Side-chain changes in a minibinder against a DUF503 protein

The target is the DUF503 domain-containing protein from Anaerobium acetethylicum.

Target sequence: MVTGTAKITMYAPWVHSLKEKRMIVKSVCAKVRNKFNVSISEVEEQDTHQSIVLGLACVTGDAAFADRVIDHVLNFIEEITEAEIVDVKRELL

Starting binder sequence: MELSMEEIVRRMQRIFTNEELEILAVSMYEQAKTPQQKKNAEKFAEALERVIAEEEKSGGGSQ

Computed backbone of the complex, before any changes:
Amino acid sequence: MVTGTAKITMYAPWVHSLKEKRMIVKSVCAKVRNKFNVSISEVEEQDTHQSIVLGLACVTGDAAFADRVIDHVLNFIEEITEAEIVDVKRELL
Amino acid sequence: MELSMEEIVRRMQRIFTNEELEILAVSMYEQAKTPQQKKNAEKFAEALERVIAEEEKSGGGSQ
């Protein structure tokens, strides 16, 4: 059951190749999935090198729990990458 | 009060395009850790297909 969702837009101004961007995306998504019980992947801007748009679905708990998980994921992403979070759209379900 | 899978999809459409939701549906299935999570991902994908199909009929219904 999906209990919460977020679209996370990030900006990595130093990135100058799609290969480098995709390594960042792969690393962030893998680390998030390893620490949290969420589904996460790049859902937009896959052909640009400085923009990263991740889609996240919390698949456990209830809506209140999902809200806390999303906050913790956002904080964790800020800790593990130099890419800047520039927008977060989220819904509780 | 528990939302239907179709209502979940409609709420997610507030922030995702249908193309983005198709990507996320695949990710939920591929990244599922339990049989129940995999079944729920399948239900989500089926609900998304139904919602998109209904939108195509309603979107075309203005003609």
């Amino acid at each position: 059951m999906v209990t919460g969702t977020a679209k996370i837009t990030m900006y990595a101004p130093w990135v100058h190749s799609l290969k480098e961007k995709r390594m960042i995306v792969k690393s962030v998504c893998a680390k998030v999935r390893n620490k949290f019980n969420v589904s996460i992947s790049e859902v937009e801007e896959q052909d640009t090198h400085q923009s990263i748009v991740l889609g996240l679905a919390c698949v456990t708990g209830d809506a209140a729990f999902a809200d806390r998980v999303i906050d913790h994921v956002l904080n964790f992403i800020e800790e593990i990458t130099e890419a800047e979070i520039v927008d977060v759209k989220r819904e509780l379900l | 009060m528990e939302l239907s899978m179709e209502e979940i999809v409609r709420r997610m459409q507030r922030i995702f395009t249908n193309e983005e939701l198709e990507i996320l549906a695949v990710s939920m299935y591929e990244q599922a850790k339990t049989p129940q999570q995999k079944k729920n991902a399948e239900k989500f994908a089926e609900a998304l297909e139904r919602v998109i199909a209904e939108e195509e009929k309603s979107g075309g219904g203005s003609q």

All structures and effects described here come from computation, and none has been measured in an experiment.

The first mutant combines I8Y, R11W and K33W, and is expected to reduce affinity sharply relative to the starting design, our initial reference. In the reference, binder I8 and R11 on helix 1 lie by target L93, while binder K33, in a loop, hydrogen-bonds to the backbone of target R33. With aromatic rings at all three positions, the binder cannot be placed reliably. Crowding is plausible, but no single change can be blamed.

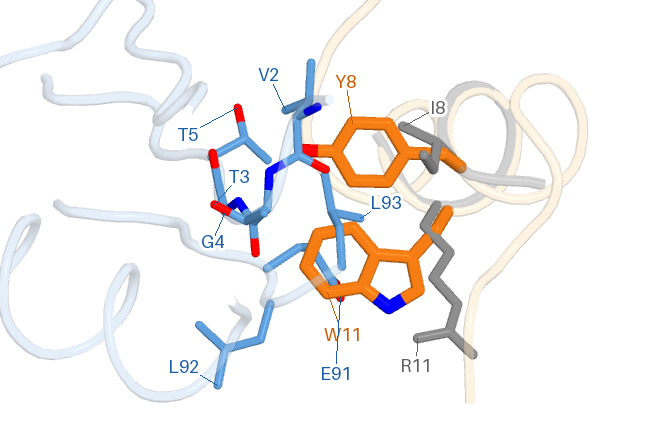
I8Y and R11W overlaid on the reference pose near target V2, T5 and L93, with old side chains in gray, new ones in orange and target residues in blue. Throughout, dashed lines are the polar contacts of just the one model drawn; the description keeps to bonds found in a majority of the models.

With E2K, I8S and N40W, predicted affinity is essentially unchanged. On helix 3, the tryptophan trades the asparagine's contact with target M1 for target T3, V59 and L93. Binder S8 also meets target L93, and K2 has no steady partner. Binder R14 and M28 lose some packing, which may offset these gains. The reference stays.

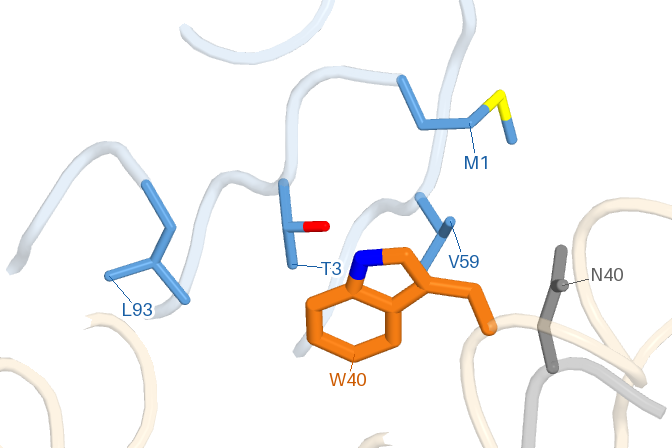
N40W with target M1, T3, V59 and L93.

The pair R14L and Q37E also performs on a par with the reference in silico and is set aside. Leucine gives up the salt bridge from binder R14 to target E91, but binder R11 forms one instead, which may compensate. Binder position 37 only grazes the target with either side chain.

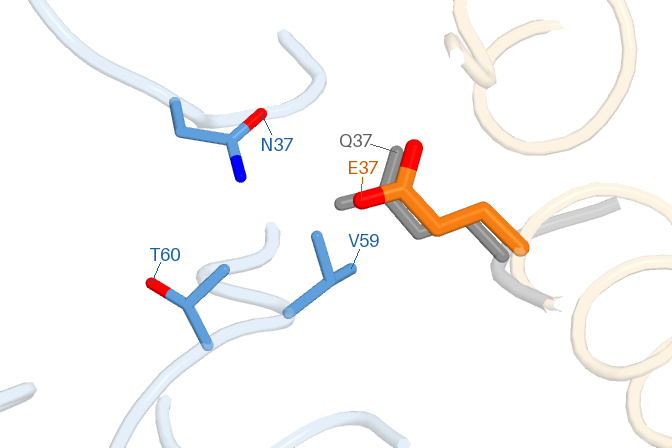
Q37E beside target N37, V59 and T60.

Predicted affinity decreases with L3K, R11Y and M12V. All three original side chains rest against target L93. Binder Y11 and V12 maintain that contact, but K3 hardly reaches it, and binder F16 loses its packing against target T5. Thinner hydrophobic cover over this patch is a possible cause.

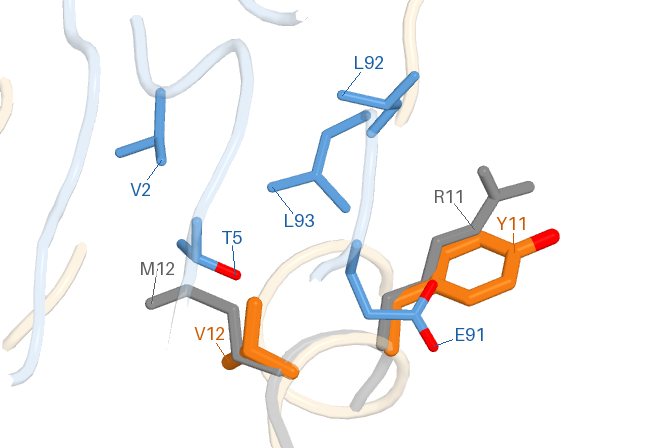
M12V and R11Y near target T5, E91 and L93.

Combining R14H, E20G and F44V leaves predicted affinity about level, so the reference stands. The salt bridges from binder R14 to target E91 and from binder E20 to target K7 disappear, but so does the close approach of E20 to the like-charged target E44. These effects may cancel, helped by new packing of binder L24 against target L56 and A57. Binder position 44 remains marginal.

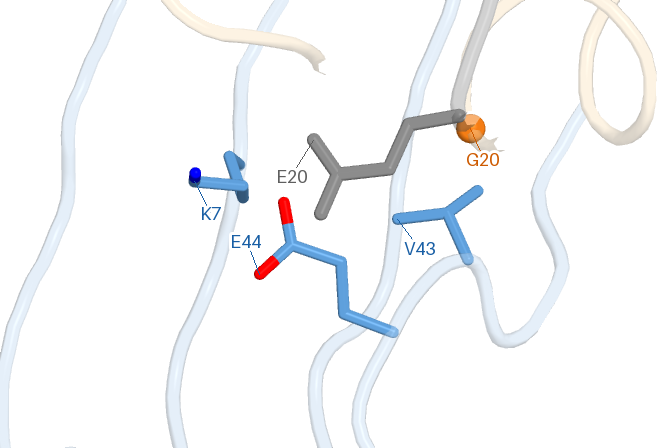
E20G with target K7, V43 and E44.

The mutant carrying I15R and L24F underperforms severely in silico and has no dependable bound structure. Binder I15 normally nestles among target strand residues T5, A6, K89, R90 and E91, while binder L24 on helix 2 covers target G55. A charged group may fit poorly in the first site, and a ring may be too large for the second.

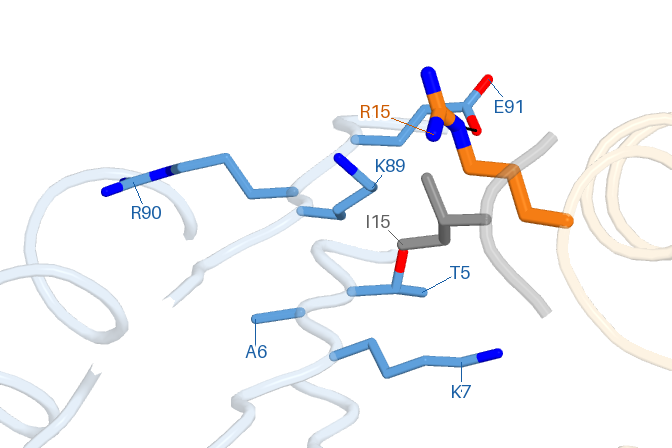
I15R among target T5, A6, K7, K89, R90 and E91.

Together, E20M and L24A are expected to reduce affinity greatly, and the modelled binder finds no clear position. Methionine cannot form the salt bridge to target K7, and alanine has less reach toward target G55. Since E20G was tolerated in an earlier mutant, suspicion falls on L24A: glycine has no side chain, so the binder probably has to fill the space above it.

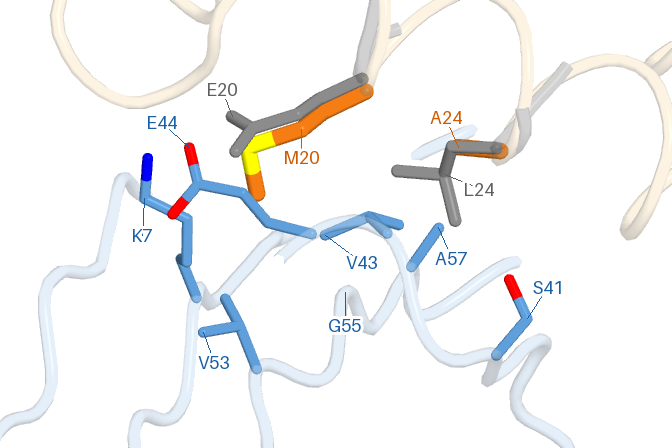
E20M and L24A overlaid on the reference pose near target K7, V43, E44 and G55.

For I8F, F16Q and I23N, predicted affinity drops steeply and the pose becomes uncertain. Binder F16, in the loop after helix 1, lies across target T5, K7 and G55 in the reference, and binder I23 leans on target V43. Polar amides would probably replace this nonpolar packing poorly, although the added bulk at binder position 8 could also matter.

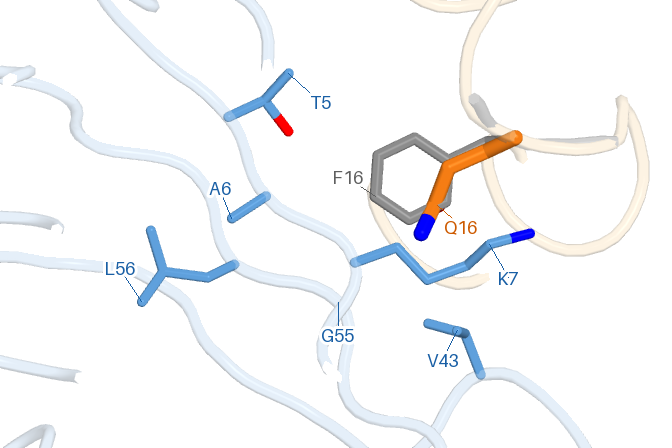
F16Q overlaid on the reference pose near target T5, K7 and G55.

The mutant with E20Q and K33R outperforms the reference in silico and replaces it. Binder Q20 gives up the salt bridge to target K7 but stays against target V43 and hydrogen-bonds to target E44, turning a likely repulsion into a favorable contact. Binder R33 keeps the bond to the backbone of target R33, adds bonds to the backbone of target F36 and V38, and engages target N37. Arginine suits such a site because it can donate hydrogen bonds in several directions. Either change, or both, may account for the gain.

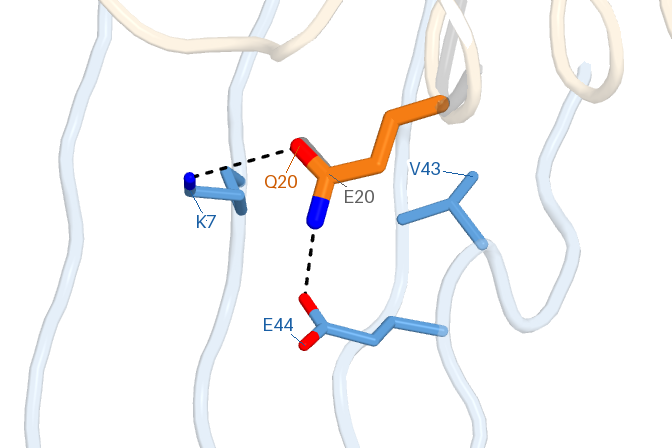
E20Q with target K7, V43 and E44.

Against this new reference, I23W with R33S causes a large decrease in predicted affinity. The short serine loses the arginine's hydrogen bonds to target R33, F36, N37 and V38, while binder W23 still meets only target V43. The lost bonds and the extra bulk are both candidate causes.

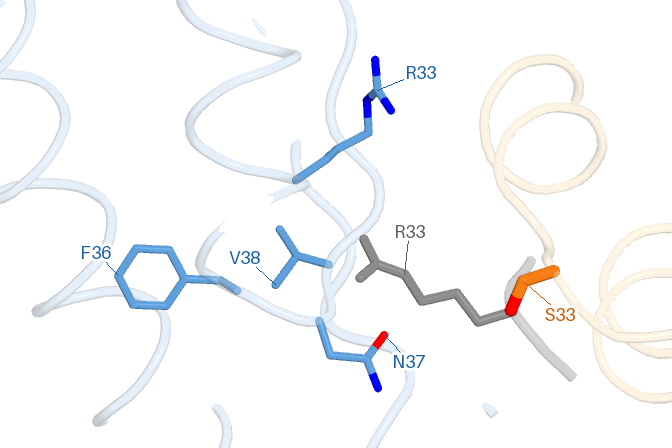
Binder R33S beside target R33, F36, N37 and V38.

The changes E2N, E19R and E56R are expected to enhance affinity, and all are carried forward. None of these binder positions has a steady target contact before or after, so contacts do not explain the result. The binder becomes considerably more positive, which might improve long-range electrostatics.

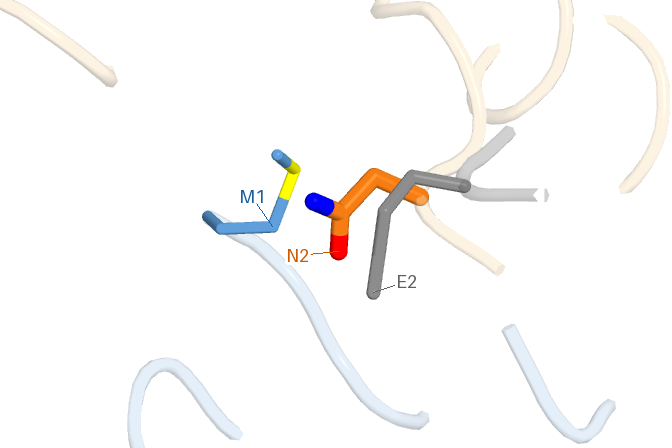
E2N with target M1.

With M1S, I8V and Q36E, predicted affinity increases, making this mutant the reference. Binder positions 1 and 36 have no lasting target partner, and V8 brushes target V2 and L93 much as isoleucine did, without reaching target M1. The contacts again offer no clear explanation.

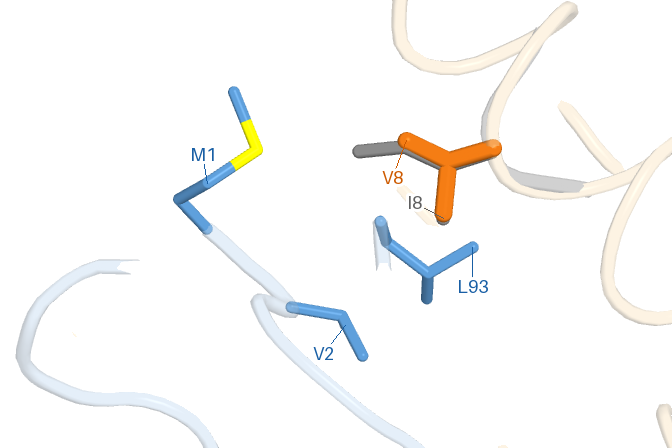
I8V near target M1, V2 and L93.

Introducing M12W, F16I and R33Q lowers predicted affinity drastically and leaves no reliable pose. Binder M12 spans target T5 and L93, where tryptophan may be too bulky, and isoleucine lacks the flat face that binder F16 lays over target G55. Binder R33 only skims the target in the current reference, so its replacement seems a less likely cause.

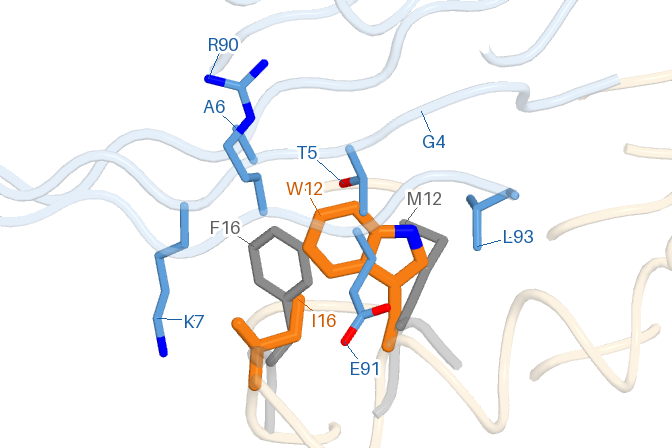
F16I and M12W overlaid on the reference pose near target T5, K7 and L93.

The combination of M12T and F16D falls far below the reference in silico, also without a trustworthy pose. Threonine shortens the reach toward target T5 and L93. Aspartate could in principle pair with target K7, but removing the ring and burying a charge probably costs more than that would return.

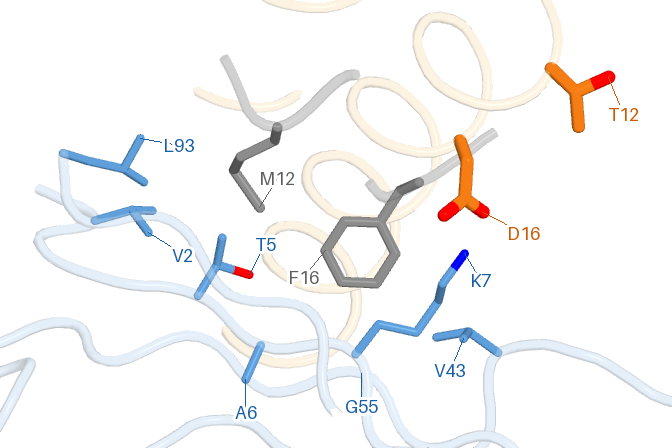
F16D and M12T overlaid on the reference pose near target T5, K7, G55 and L93.

On helix 2, L24Y, S27A and M28F are expected to reduce affinity substantially. Binder Y24 makes new contacts, including hydrogen bonds to target S39 and the backbone of target A57. However, binder A27 cannot keep the hydrogen bond to target S41, and F28 leaves target S39 and A57 for M1, V2 and V59. A larger set of contacts need not mean a better fit.

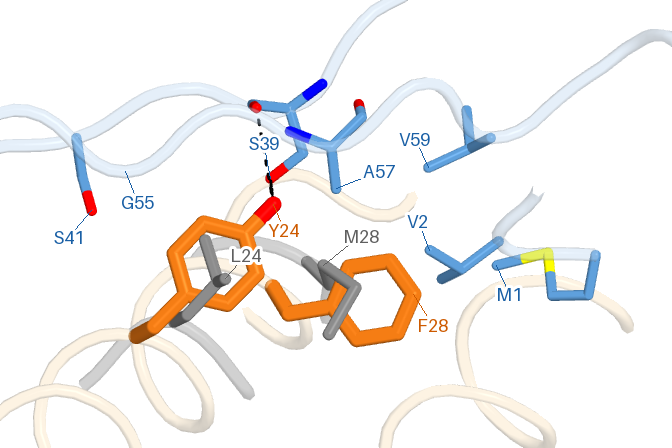
L24Y and M28F with target M1, V2, S39, G55, A57 and V59.

Predicted affinity decreases sharply with Q31R, N40L and F44S. Binder Q31 hydrogen-bonds to target S39 and the backbone of target I40; arginine loses these bonds and brings a positive charge next to target R33. Binder M28 also lets go of target S39 and A57. Binder L40 adds a contact with target V59, and position 44 has no steady target partner, though serine there might weaken the binder's own core.

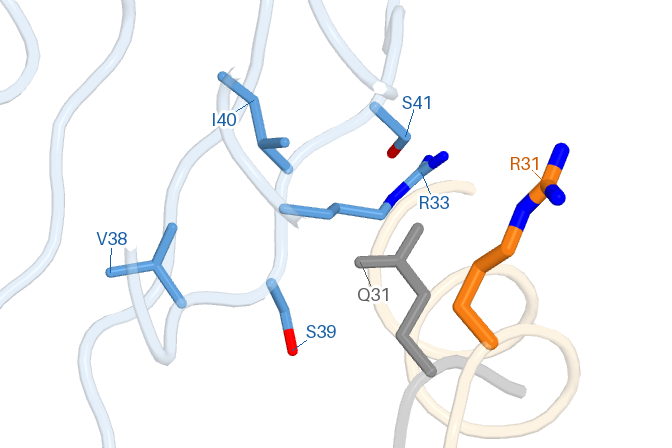
Q31R beside target R33, S39 and I40.

The mutant bearing I23L, L24A and F44K underperforms by a wide margin in silico, and its placement is unresolved. The changes alter the side chain facing target V43, shrink the one over target G55, and put a charge in place of a helix 3 ring. Both mutants containing L24A fare this way, which supports a need for leucine's bulk without isolating it.

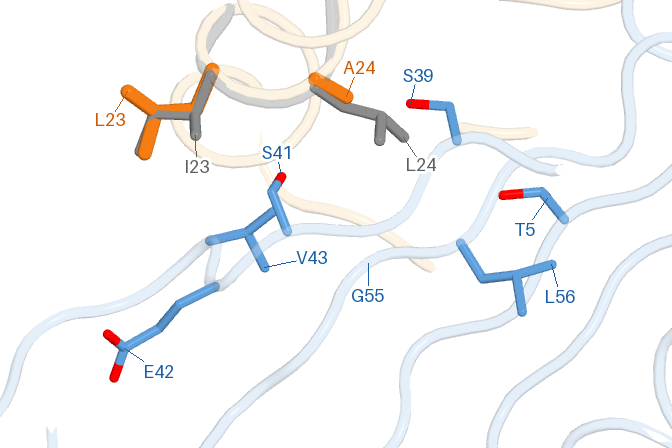
L24A and I23L overlaid on the reference pose near target S41, V43 and G55.

With M12I, R14K and Q31N, expected affinity holds roughly steady, and the reference is retained. Binder I12 still spans target T5 and L93, and N31 preserves the bond to the backbone of target I40. As binder K14 withdraws from target E91, binder R11 again takes over the salt bridge. Similar chemistry seems to preserve these roles, although binder I15 and F16 lose some packing.

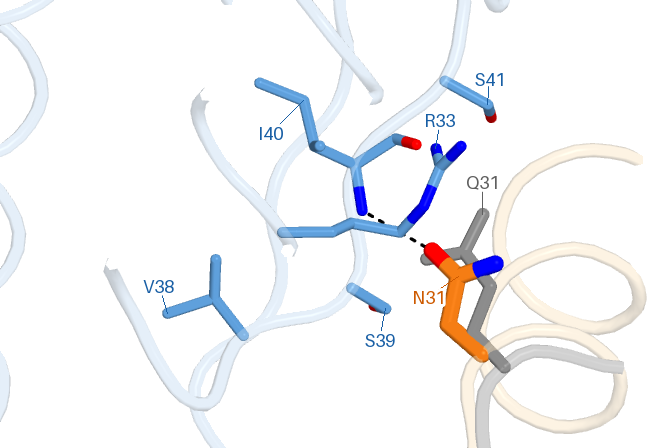
Q31N beside target R33, S39 and I40.

The set I15T, L24I and Q31E is expected to reduce affinity greatly. Binder T15 keeps the backbone bond to target K7 but loses target A6, R90 and E91, and binder I24 shifts from target G55 to V43. Binder E31 gains a salt bridge to target R33 at the expense of hydrogen bonds to target S39 and I40, while binder S27 switches from target S41 to S39. The new charge pair apparently cannot make up for the disrupted fit.

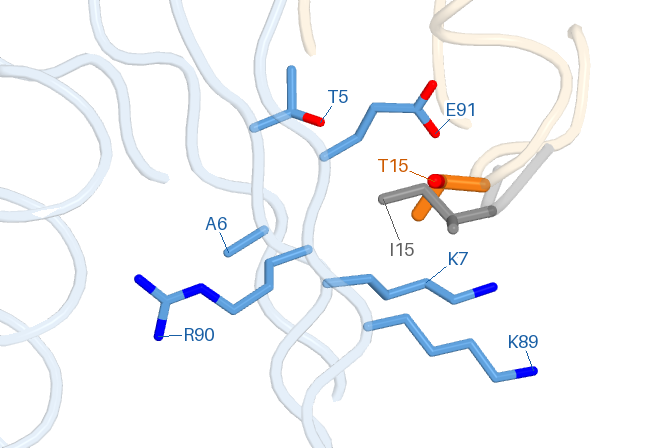
I15T among target A6, K7, K89, R90 and E91.

The best design overall carries M1S, E2N, I8V, E19R, E20Q, K33R, Q36E and E56R. It far outperforms the starting design in silico, and its interface is predicted with confidence.

Final binder sequence: SNLSMEEVVRRMQRIFTNRQLEILAVSMYEQARTPEQKKNAEKFAEALERVIAEERKSGGGSQ

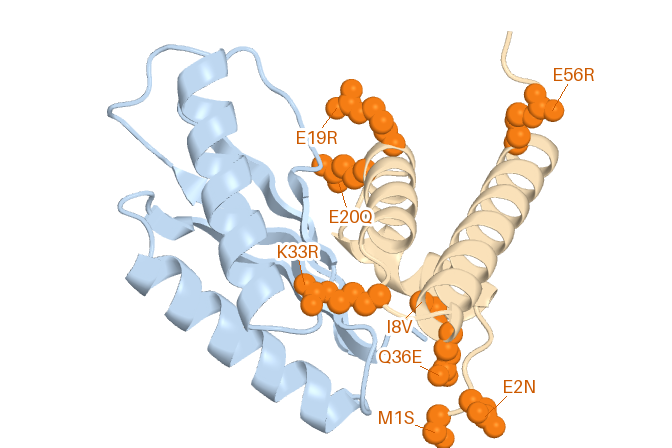
The final complex, with the target in pale blue, the binder in pale orange and side chains that differ from the start as orange spheres.

The predictions favor a binder that covers the target's strands with closely fitted hydrophobic side chains: I15 against target A6 and K89 to E91, F16 and L24 over target G55, I23 on target V43, and M28 on target A57. Binder L3 and a medium-sized nonpolar residue at position 12, methionine or isoleucine, cover target L93. Because the changes came in groups, these preferences are inferences.

Around that core, the models favor neutral hydrogen-bonding groups: glutamine at binder position 20 beside target E44, serine at 27 for target S41, and an amide at 31 for the backbone of target I40. An arginine at binder position 14 or 11 can pair with target E91. Arginine at binder position 33 and a less negative surface both accompany predicted gains, although that arginine's hydrogen bonds do not persist in the final model.

The predictions disfavor mutants that put polar or charged residues at binder positions 15 and 16, shrink or reshape L24, add large rings at 12, 23 or 28, or place either charge at 31. They favor keeping the hydrophobic core intact and making changes at its polar rim and on the binder's outer surface.